The surface this binder covers runs from an acidic loop, across an exposed isoleucine, and along a helix where charged side chains mix with leucines. It belongs to the flavodoxin-like domain of pyruvate dehydrogenase [NADP(+)] from Cryptosporidium parvum.

The target sequence is: MHVLYGTETGNSEEVAQYIQSQLVSRGYSSSSLNLDDLDIDEFLNPDKFSTVIIVTSTSGQGEFPGSSGILYEALLKKHLENQDDKFCSFMRFGIFGLGDSNYVFFNEAAKKWDKLLLDCGAVRIGAVGMGDDQSEEKYETELIEWLPDYL

Our starting design, an 80-residue minibinder, is: GDAERKAGLRAILATLRPISDALAAAVKSYKDQIREVEANAPPDNPKAIERLDYLKAERGEVRRKLHVVLEMEIAIKRQL

Predicted complex (target, then binder):
């Protein structure tokens, strides 16, 4: 199970590394990979990414962090070419968003990833994790409750 | 009419597709070159650092262009 992250300032990378370390400590094979560094052919490789966790923040204008929007857009373009082609049907996924409820675009990137993967035939494990910088211990409040479904 | 409008949009889309394909191939090429430098040079090598800075900057430019073209293609496809 690989943990794929979208980050602007490194917080999503740190969360992805934490999740990956928890998986490894329980005997799972796991790596932490930046979404900026994956092309669509790599992402759609069922031998590598049959089960993934996506960890992503959202920019203040509701945009994808870093360059992770390129992979999202390539997948969306493929989906729009033939909406009956469920080319992610091999995939199971979890999503954890690093958001801030002070902003209108609360976890928008995570929500977009969730909708797109579901539309392309993937199956979500558990609920979408909605991390919130306004919570008592920031996104860690939500992370502690969300993570056990994947261990 | 609507049929003529959609035919025009499909013609524009046919022009955009080879452009986004070429930009995506360029992004992949820079990604592969970055991975190769990282695999073959010590991380503190000054020439490797300079080369990586150049490759990452070039990849960034191509990514920005790809983003624009992909958004145009997506917007057109939503109209069809």
């Amino acid at each position: 199970m690989h943990v794929l992250y979208g980050t602007e300032t490194g917080n999503s990378e740190e969360v992805a590394q934490y999740i990956q370390s928890q998986l490894v400590s329980r005997g799972y094979s796991s790596s932490s990979l930046n979404l900026d560094d994956l092309d669509i052919d790599e992402f759609l490789n069922p031998d590598k990414f049959s089960t993934v966790i996506i960890v992503t923040s959202t920019s203040g204008q509701g945009e994808f962090p870093g360059s992770s929007g390129i992979l999202y857009e390539a997948l969306l373009k493929k989906h729009l070419e033939n909406q009956d082609d469920k080319f992610c049907s091999f995939m199971r996924f979890g999503i954890f968003g690093l958001g801030d409820s002070n902003y209108v675009f609360f976890n928008e990137a995570a929500k977009k990833w969730d909708k797109l993967l579901l539309d392309c035939g993937a199956v979500r494990i558990g609920a979408v994790g909605m991390g919130d910088d306004q919570s008592e211990e920031k996104y860690e409040t939500e992370l502690i409750e969300w993570l056990p479904d994947y261990l | 009419g609507d049929a003529e409008r959609k035919a025009g949009l499909r013609a524009i889309l046919a022009t955009l597709r080879p452009i986004s394909d070429a930009l995506a191939a360029a992004v992949k090429s820079y990604k592969d070159q970055i991975r190769e430098v990282e695999a073959n040079a010590p991380p503190d090598n000054p020439k490797a650092i300079e080369r990586l800075d150049y490759l990452k900057a070039e990849r960034g430019e191509v990514r920005r262009k790809l983003h624009v073209v992909l958004e145009m293609e997506i917007a057109i496809k939503r109209q069809l």

Every structure and change in binding here is a computational prediction, not an experimental observation.

The binder presents two helices. Lys28, Lys31 and Arg35 on the first, with Arg59 and Arg63 on the second, face the target's acidic patch of Asp36, Asp37, Asp39 and Glu42. The second helix then follows the target from Ile70 to Glu81. Each variant is built on the best design so far, which we call the working design.

Does arginine 78 to tyrosine, near the end of the binder's second helix, weaken or strengthen its grip? It weakens the predicted grip greatly. Arg78 only grazes the target's Leu76 and Leu80, yet with tyrosine the binder has no reliable placement. Such faint contacts do not explain so large a loss.

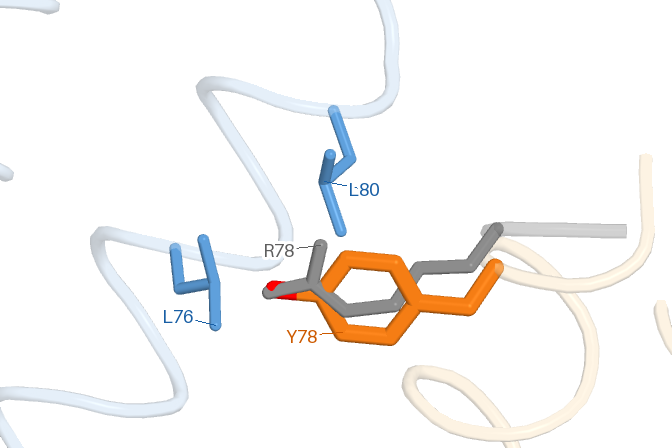
Arginine 78 to tyrosine beside the target's Leu76 and Leu80, with the old side chain gray, the new one orange and target residues blue. Here and below, any dashes link polar atoms that lie close in one sampled model; the text follows the consensus of the predictions, so the two can differ.

Would lysine 28 to isoleucine, lysine 31 to arginine, arginine 59 to histidine and arginine 78 to methionine together compromise the binder's hold? Yes, severely, the prediction says, and no dependable pose emerges. The binder's Lys28 and Arg59 form salt bridges with the target's Asp39 and Asp37, respectively. Losing those charges may matter, but we cannot separate the four mutations.

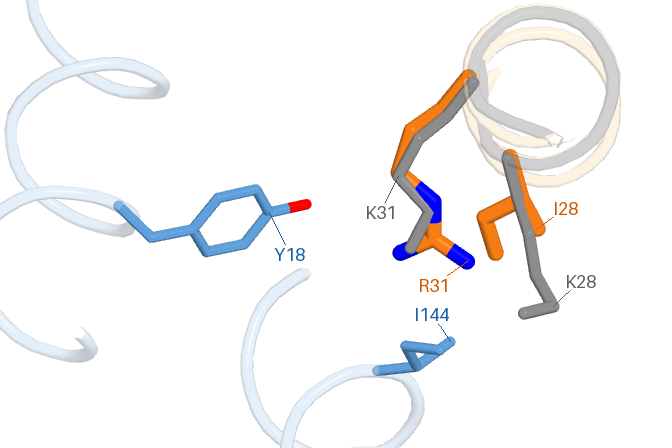
Lysine 31 to arginine and lysine 28 to isoleucine, with the old binder overlaid on the new pose and the target's Tyr18 and Ile144 drawn.

Would the binder bind better or worse after valine 27 to asparagine, on its first helix? Far better, by prediction, and this becomes the working design. Valine has no steady target contact, and asparagine merely brushes the target's Ile70. Nearby, the binder's Lys31 now rests against Asp37 and Asp39 in the target's loop, and Arg59 takes over from Arg63 in hydrogen bonding to that loop's Asp36 backbone. The benefit may be indirect, a change in how the helices sit.

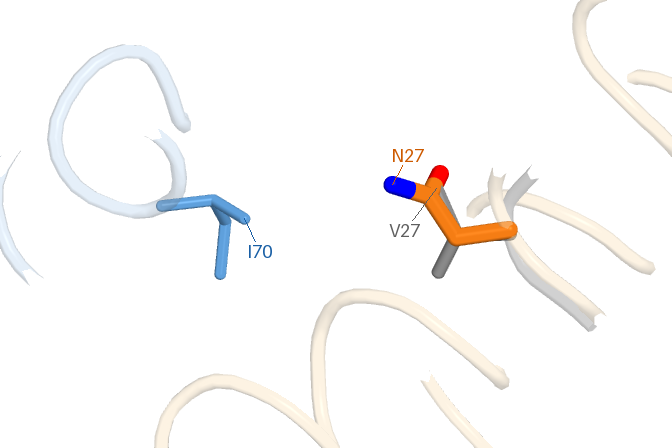
Valine 27 to asparagine, shown with the target's Ile70.

Should arginine 63 to tyrosine, on the binder's second helix, be avoided? Yes, predicted binding drops sharply. In the working design, Arg63 forms a salt bridge with the target's Asp36, hydrogen bonds to its Ser67 and leans on its Ile70. Tyrosine leaves the pose uncertain, perhaps because a rigid ring fits poorly where a flexible polar chain lay.

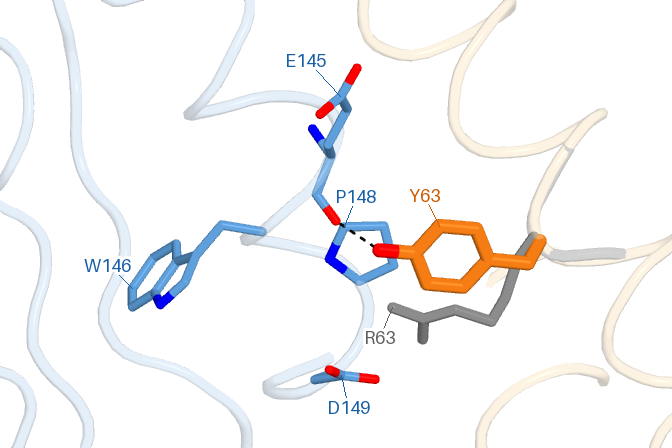
Arginine 63 to tyrosine, with the old binder overlaid on the new pose and the target's Glu145, Trp146, Pro148 and Asp149 drawn.

What is your estimate for lysine 31 to isoleucine, arginine 63 to leucine, leucine 66 to isoleucine and histidine 67 to lysine: is binding improved, impaired or maintained? It is predicted to be badly impaired. The binder's Leu63 and Ile66 still meet the target's Ile70, but the mutated positions give up salt bridges to the target's Asp36, Asp39 and Glu42 and hydrogen bonds to its Ser67 and Glu73. Together, these polar losses may outweigh the remaining packing.

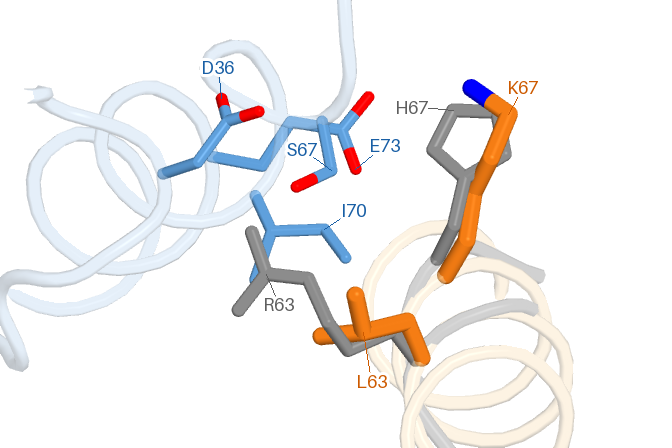
Arginine 63 to leucine and histidine 67 to lysine, with the target's Asp36, Ser67, Ile70 and Glu73.

Can you tell me whether lysine 28 to arginine, arginine 63 to tyrosine, leucine 66 to phenylalanine and glutamate 73 to aspartate weaken or strengthen the binder's grip? They weaken the computed grip greatly, leaving no trustworthy pose. The variant puts aromatic rings at positions facing the target's Ile70 and shortens the acid paired with the target's Lys77. Tyr63 is already costly alone, so we learn little about the others.

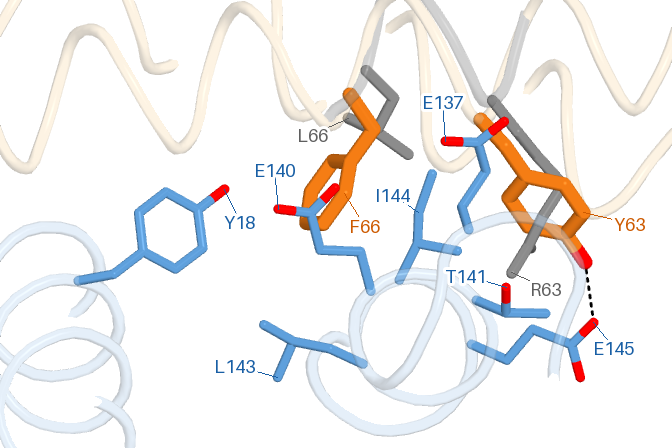
Arginine 63 to tyrosine and leucine 66 to phenylalanine, with the old binder overlaid on the new pose and target residues including Tyr18, Glu140 and Ile144.

Would leucine 70 to glutamine, on the second helix, compromise the binder's hold? Unlikely; the predicted hold stays about the same, and we keep leucine. Glutamine preserves the packing against the target's Glu73 and Lys77 and adds hydrogen bonds to both, and to the target's Ile70 backbone, while the binder's Ser20 loses its bond to that lysine. Polar groups must shed water to pair up, which may cancel the gain.

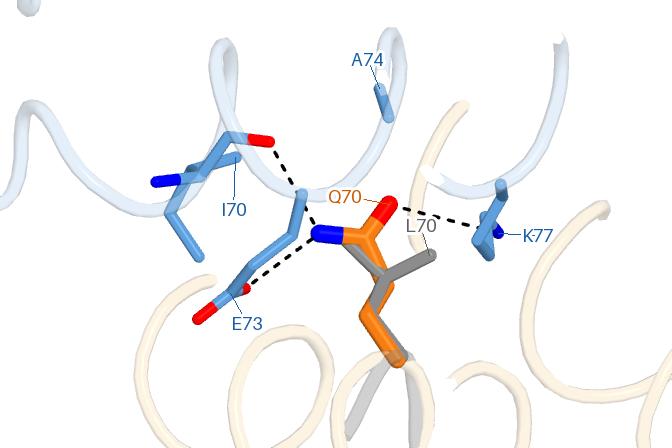
Leucine 70 to glutamine among the target's Ile70, Glu73, Ala74 and Lys77.

Would the binder bind better or worse after lysine 31 to isoleucine alone? Far worse, according to the prediction, which finds no settled pose. Lys31 lies against the target's Asp37 and Asp39 and forms salt bridges with its Asp39 and Glu42. Isoleucine cannot pair with acids, and this working design seems to depend on that pairing.

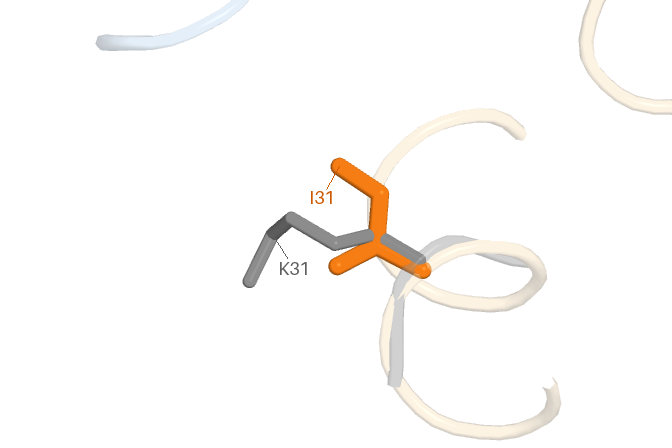
Lysine 31 to isoleucine, with the old binder overlaid on the new pose and no target residue near enough to draw.

Should we avoid combining arginine 17 to asparagine, lysine 31 to isoleucine, histidine 67 to lysine and arginine 78 to leucine? Probably; predicted binding appears to drop, though with some doubt. The binder again loses the salt bridges at position 31, while its Lys67 pairs with the target's Glu73 and its Leu78 meets the target's Leu80. These gains may partly compensate.

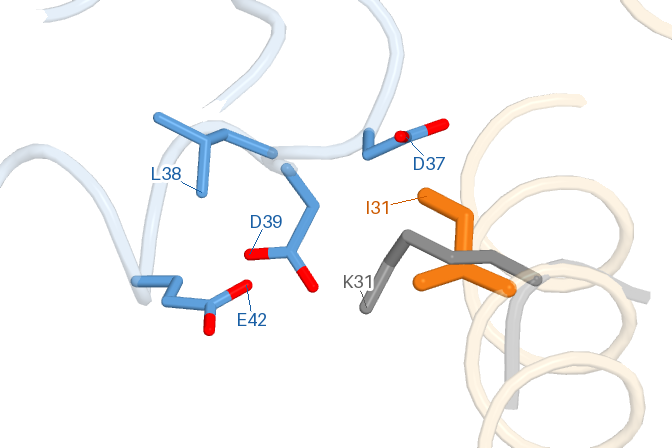
Lysine 31 to isoleucine, with the target's Asp37, Leu38, Asp39 and Glu42.

Does arginine 59 to lysine, on the binder's second helix, improve, impair or maintain binding? It is expected to impair it. Lysine keeps the hydrogen bond to the target's Asp36 backbone and adds a salt bridge to its Asp37. However, the binder's Lys31 stops packing against that aspartate, and its Arg17 and Glu71 approach like charges, the target's Lys77 and Glu63. The cost may lie in these surrounding shifts.

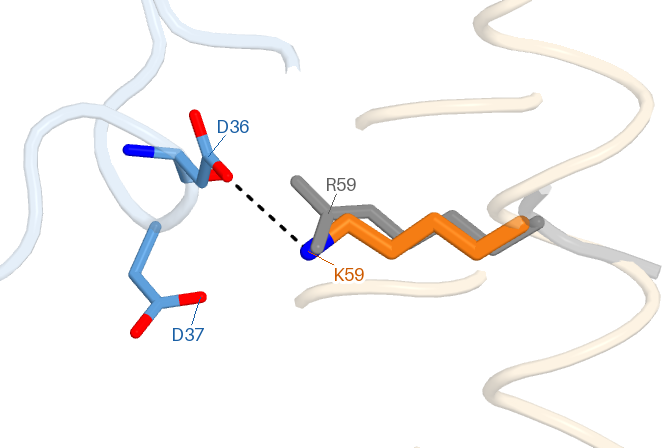
Arginine 59 to lysine beside the target's Asp36 and Asp37.

Do asparagine 27 to methionine, arginine 59 to serine, glutamate 71 to lysine and lysine 77 to serine weaken or strengthen the binder's grip? The modelled grip is much weaker, with no convincing placement. The helpful Asn27 is gone, and serines are probably too short to reach the target's Asp36 from position 59 or its Leu80 and Glu81 from position 77. No single mutation can take the blame.

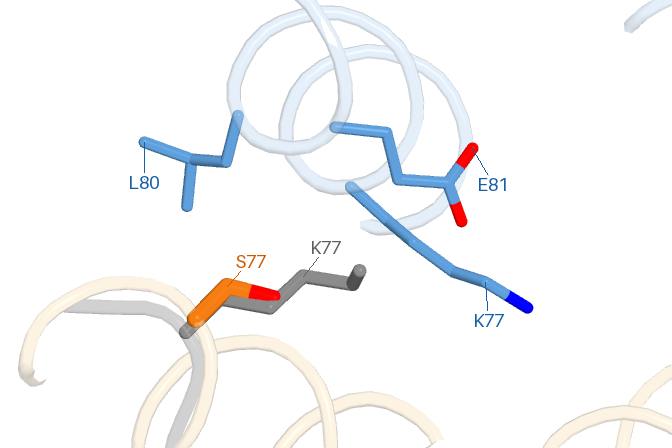
Lysine 77 to serine on the binder, with the target's Lys77, Leu80 and Glu81.

Would lysine 77 to isoleucine, late in the second helix, compromise the binder's hold? Unlikely; the predicted hold tightens slightly, and we carry the mutation forward. Isoleucine gives up the salt bridge to the target's Glu81 and the contact with the target's Lys77, but still lies against Leu80 and Glu81. A nonpolar side chain plausibly suits that leucine neighbour.

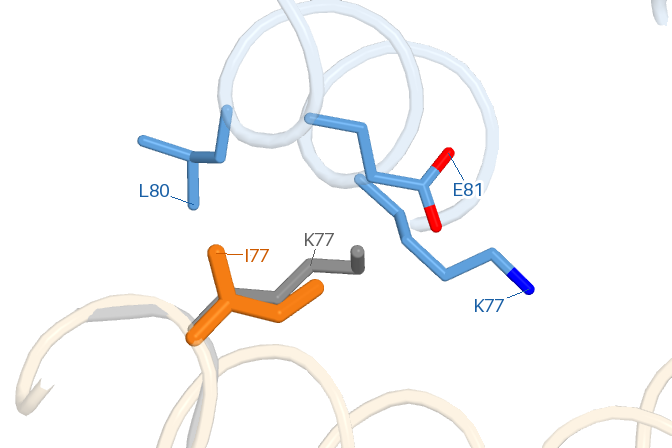
Lysine 77 to isoleucine on the binder, with the target's Lys77, Leu80 and Glu81.

Would the binder fare better or worse after lysine 28 to tyrosine, arginine 63 to tyrosine, histidine 67 to arginine and leucine 70 to glutamate? Much worse, as computed. New salt bridges appear, including those from the binder's Arg67 to the target's Glu63 and Glu73. But positions 28 and 31 lose theirs to the target's Asp39, and position 63 loses its polar links. The binder's Glu70 pairs with the target's Lys77 while sitting near its Glu73, a likely repulsion.

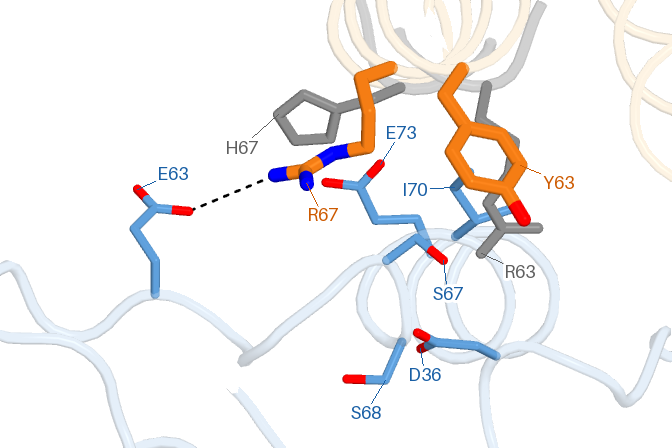
Arginine 63 to tyrosine and histidine 67 to arginine, with target residues including Asp36, Glu63, Ser67, Ile70 and Glu73.

Should we avoid combining lysine 31 to isoleucine, arginine 63 to glutamine, glutamate 71 to methionine and isoleucine 77 to leucine? No, predicted binding rises, and all four enter the working design. The binder's Met71 packs against the target's Glu73, where glutamate had set like charges together. Gln63 keeps a hydrogen bond to the target's Ser67, and Leu77 touches the target's Lys77 as well as Leu80 and Glu81. Ile31 retains only packing against the target's Asp37, which gains a salt bridge from the binder's Arg59. Relieved repulsion may help offset the lost lysine, but no variant isolates that effect.

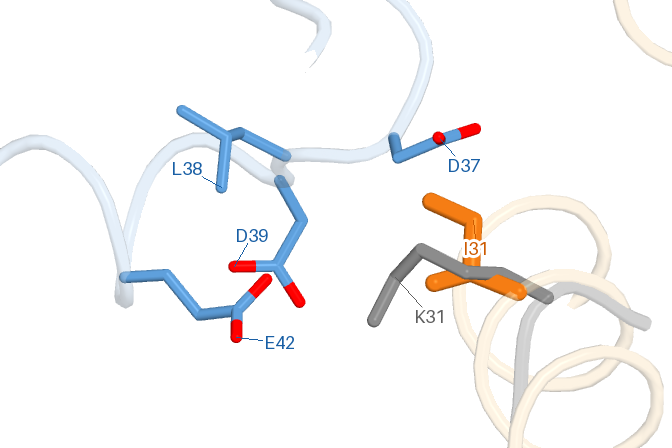
Lysine 31 to isoleucine, shown against the target's Asp37, Leu38, Asp39 and Glu42.

What would you estimate for lysine 28 to arginine, isoleucine 31 to asparagine, glutamine 63 to tyrosine and leucine 77 to tryptophan: improved, impaired or maintained? Predicted binding is heavily impaired. Although Arg28 pairs with the target's Asp39 and Asp41, Tyr63 trades the hydrogen bond to the target's Ser67 for one to its Asp36 backbone, which the binder's Arg59 loses. Trp77 no longer touches the target's Lys77. Tyrosine is again a suspect, given its effect alone.

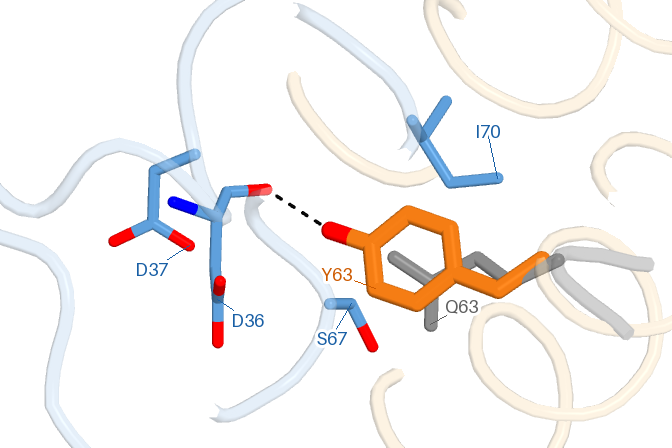
Glutamine 63 to tyrosine, with the target's Asp36, Asp37, Ser67 and Ile70.

In this working design, does arginine 59 to lysine weaken or strengthen the grip? Neither; the predicted grip is essentially unchanged, and arginine stays. Both side chains hydrogen bond to the target's Asp36 backbone and pair with its Asp37. Since the same mutation was costly earlier, its effect appears to depend on the surrounding sequence.

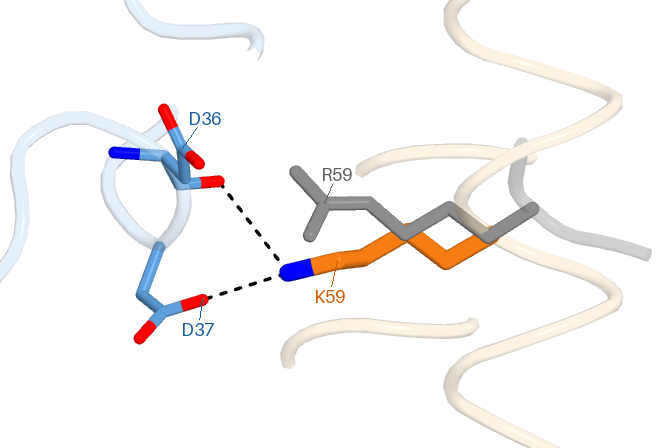
Arginine 59 to lysine, shown with the target's Asp36 and Asp37.

Would leucine 66 to valine, on the second helix, compromise the binder's hold? Unlikely; the computed hold is similar, and we retain leucine. The smaller valine still reaches the target's Ile70. The binder's Gln63 loses its hydrogen bond, while its Leu70 and Arg78 gain packing against the target's Ala74 and Leu80, perhaps an even trade.

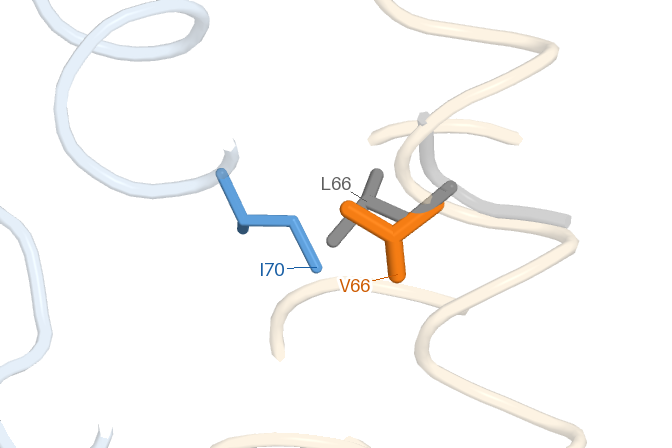
Leucine 66 to valine beside the target's Ile70.

The best design overall thus differs from the start by Asn27, Ile31, Gln63, Met71 and Leu77. It is predicted to bind far better, with a confidently modelled interface.

Its sequence is: GDAERKAGLRAILATLRPISDALAAANKSYIDQIREVEANAPPDNPKAIERLDYLKAERGEVQRKLHVVLMMEIAILRQL

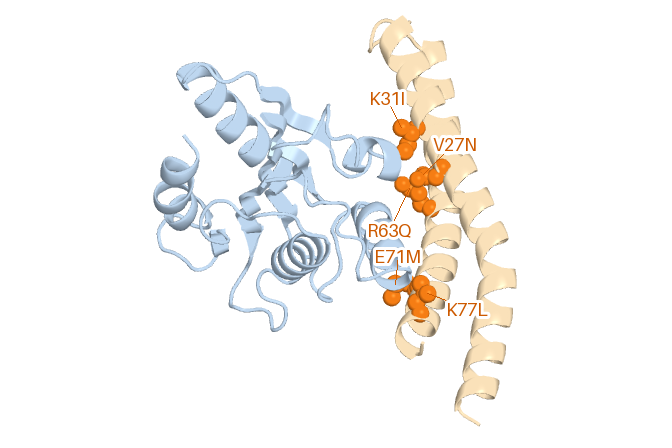
The whole final complex, with the target pale blue, the binder pale orange and side chains that differ from the start as orange spheres.

So what does this target want from a binder? Opposite the acidic patch, the predictions favor positive side chains at binder positions 28, 35 and 59, with asparagine nearby at 27. At 63 they favor a flexible hydrogen bond donor, arginine or glutamine, within reach of the target's Ser67. Along the target's helix, the best design places nonpolar side chains at 66, 70, 71, 74 and 77, though valine at 66 and glutamine at 70 are tolerated where tried. The binder's His67 bonds to the target's Glu73, while the binder's Ser20 and Glu73 hold the target's Lys77.

The predictions disfavor tyrosine at 63 or 78, and removing Lys31 on its own; isoleucine there appears in an improved design only alongside the mutations at 63, 71 and 77. They also suggest caution about setting an acid beside the target's Glu73, or assuming that an extra hydrogen bond or salt bridge makes a better design.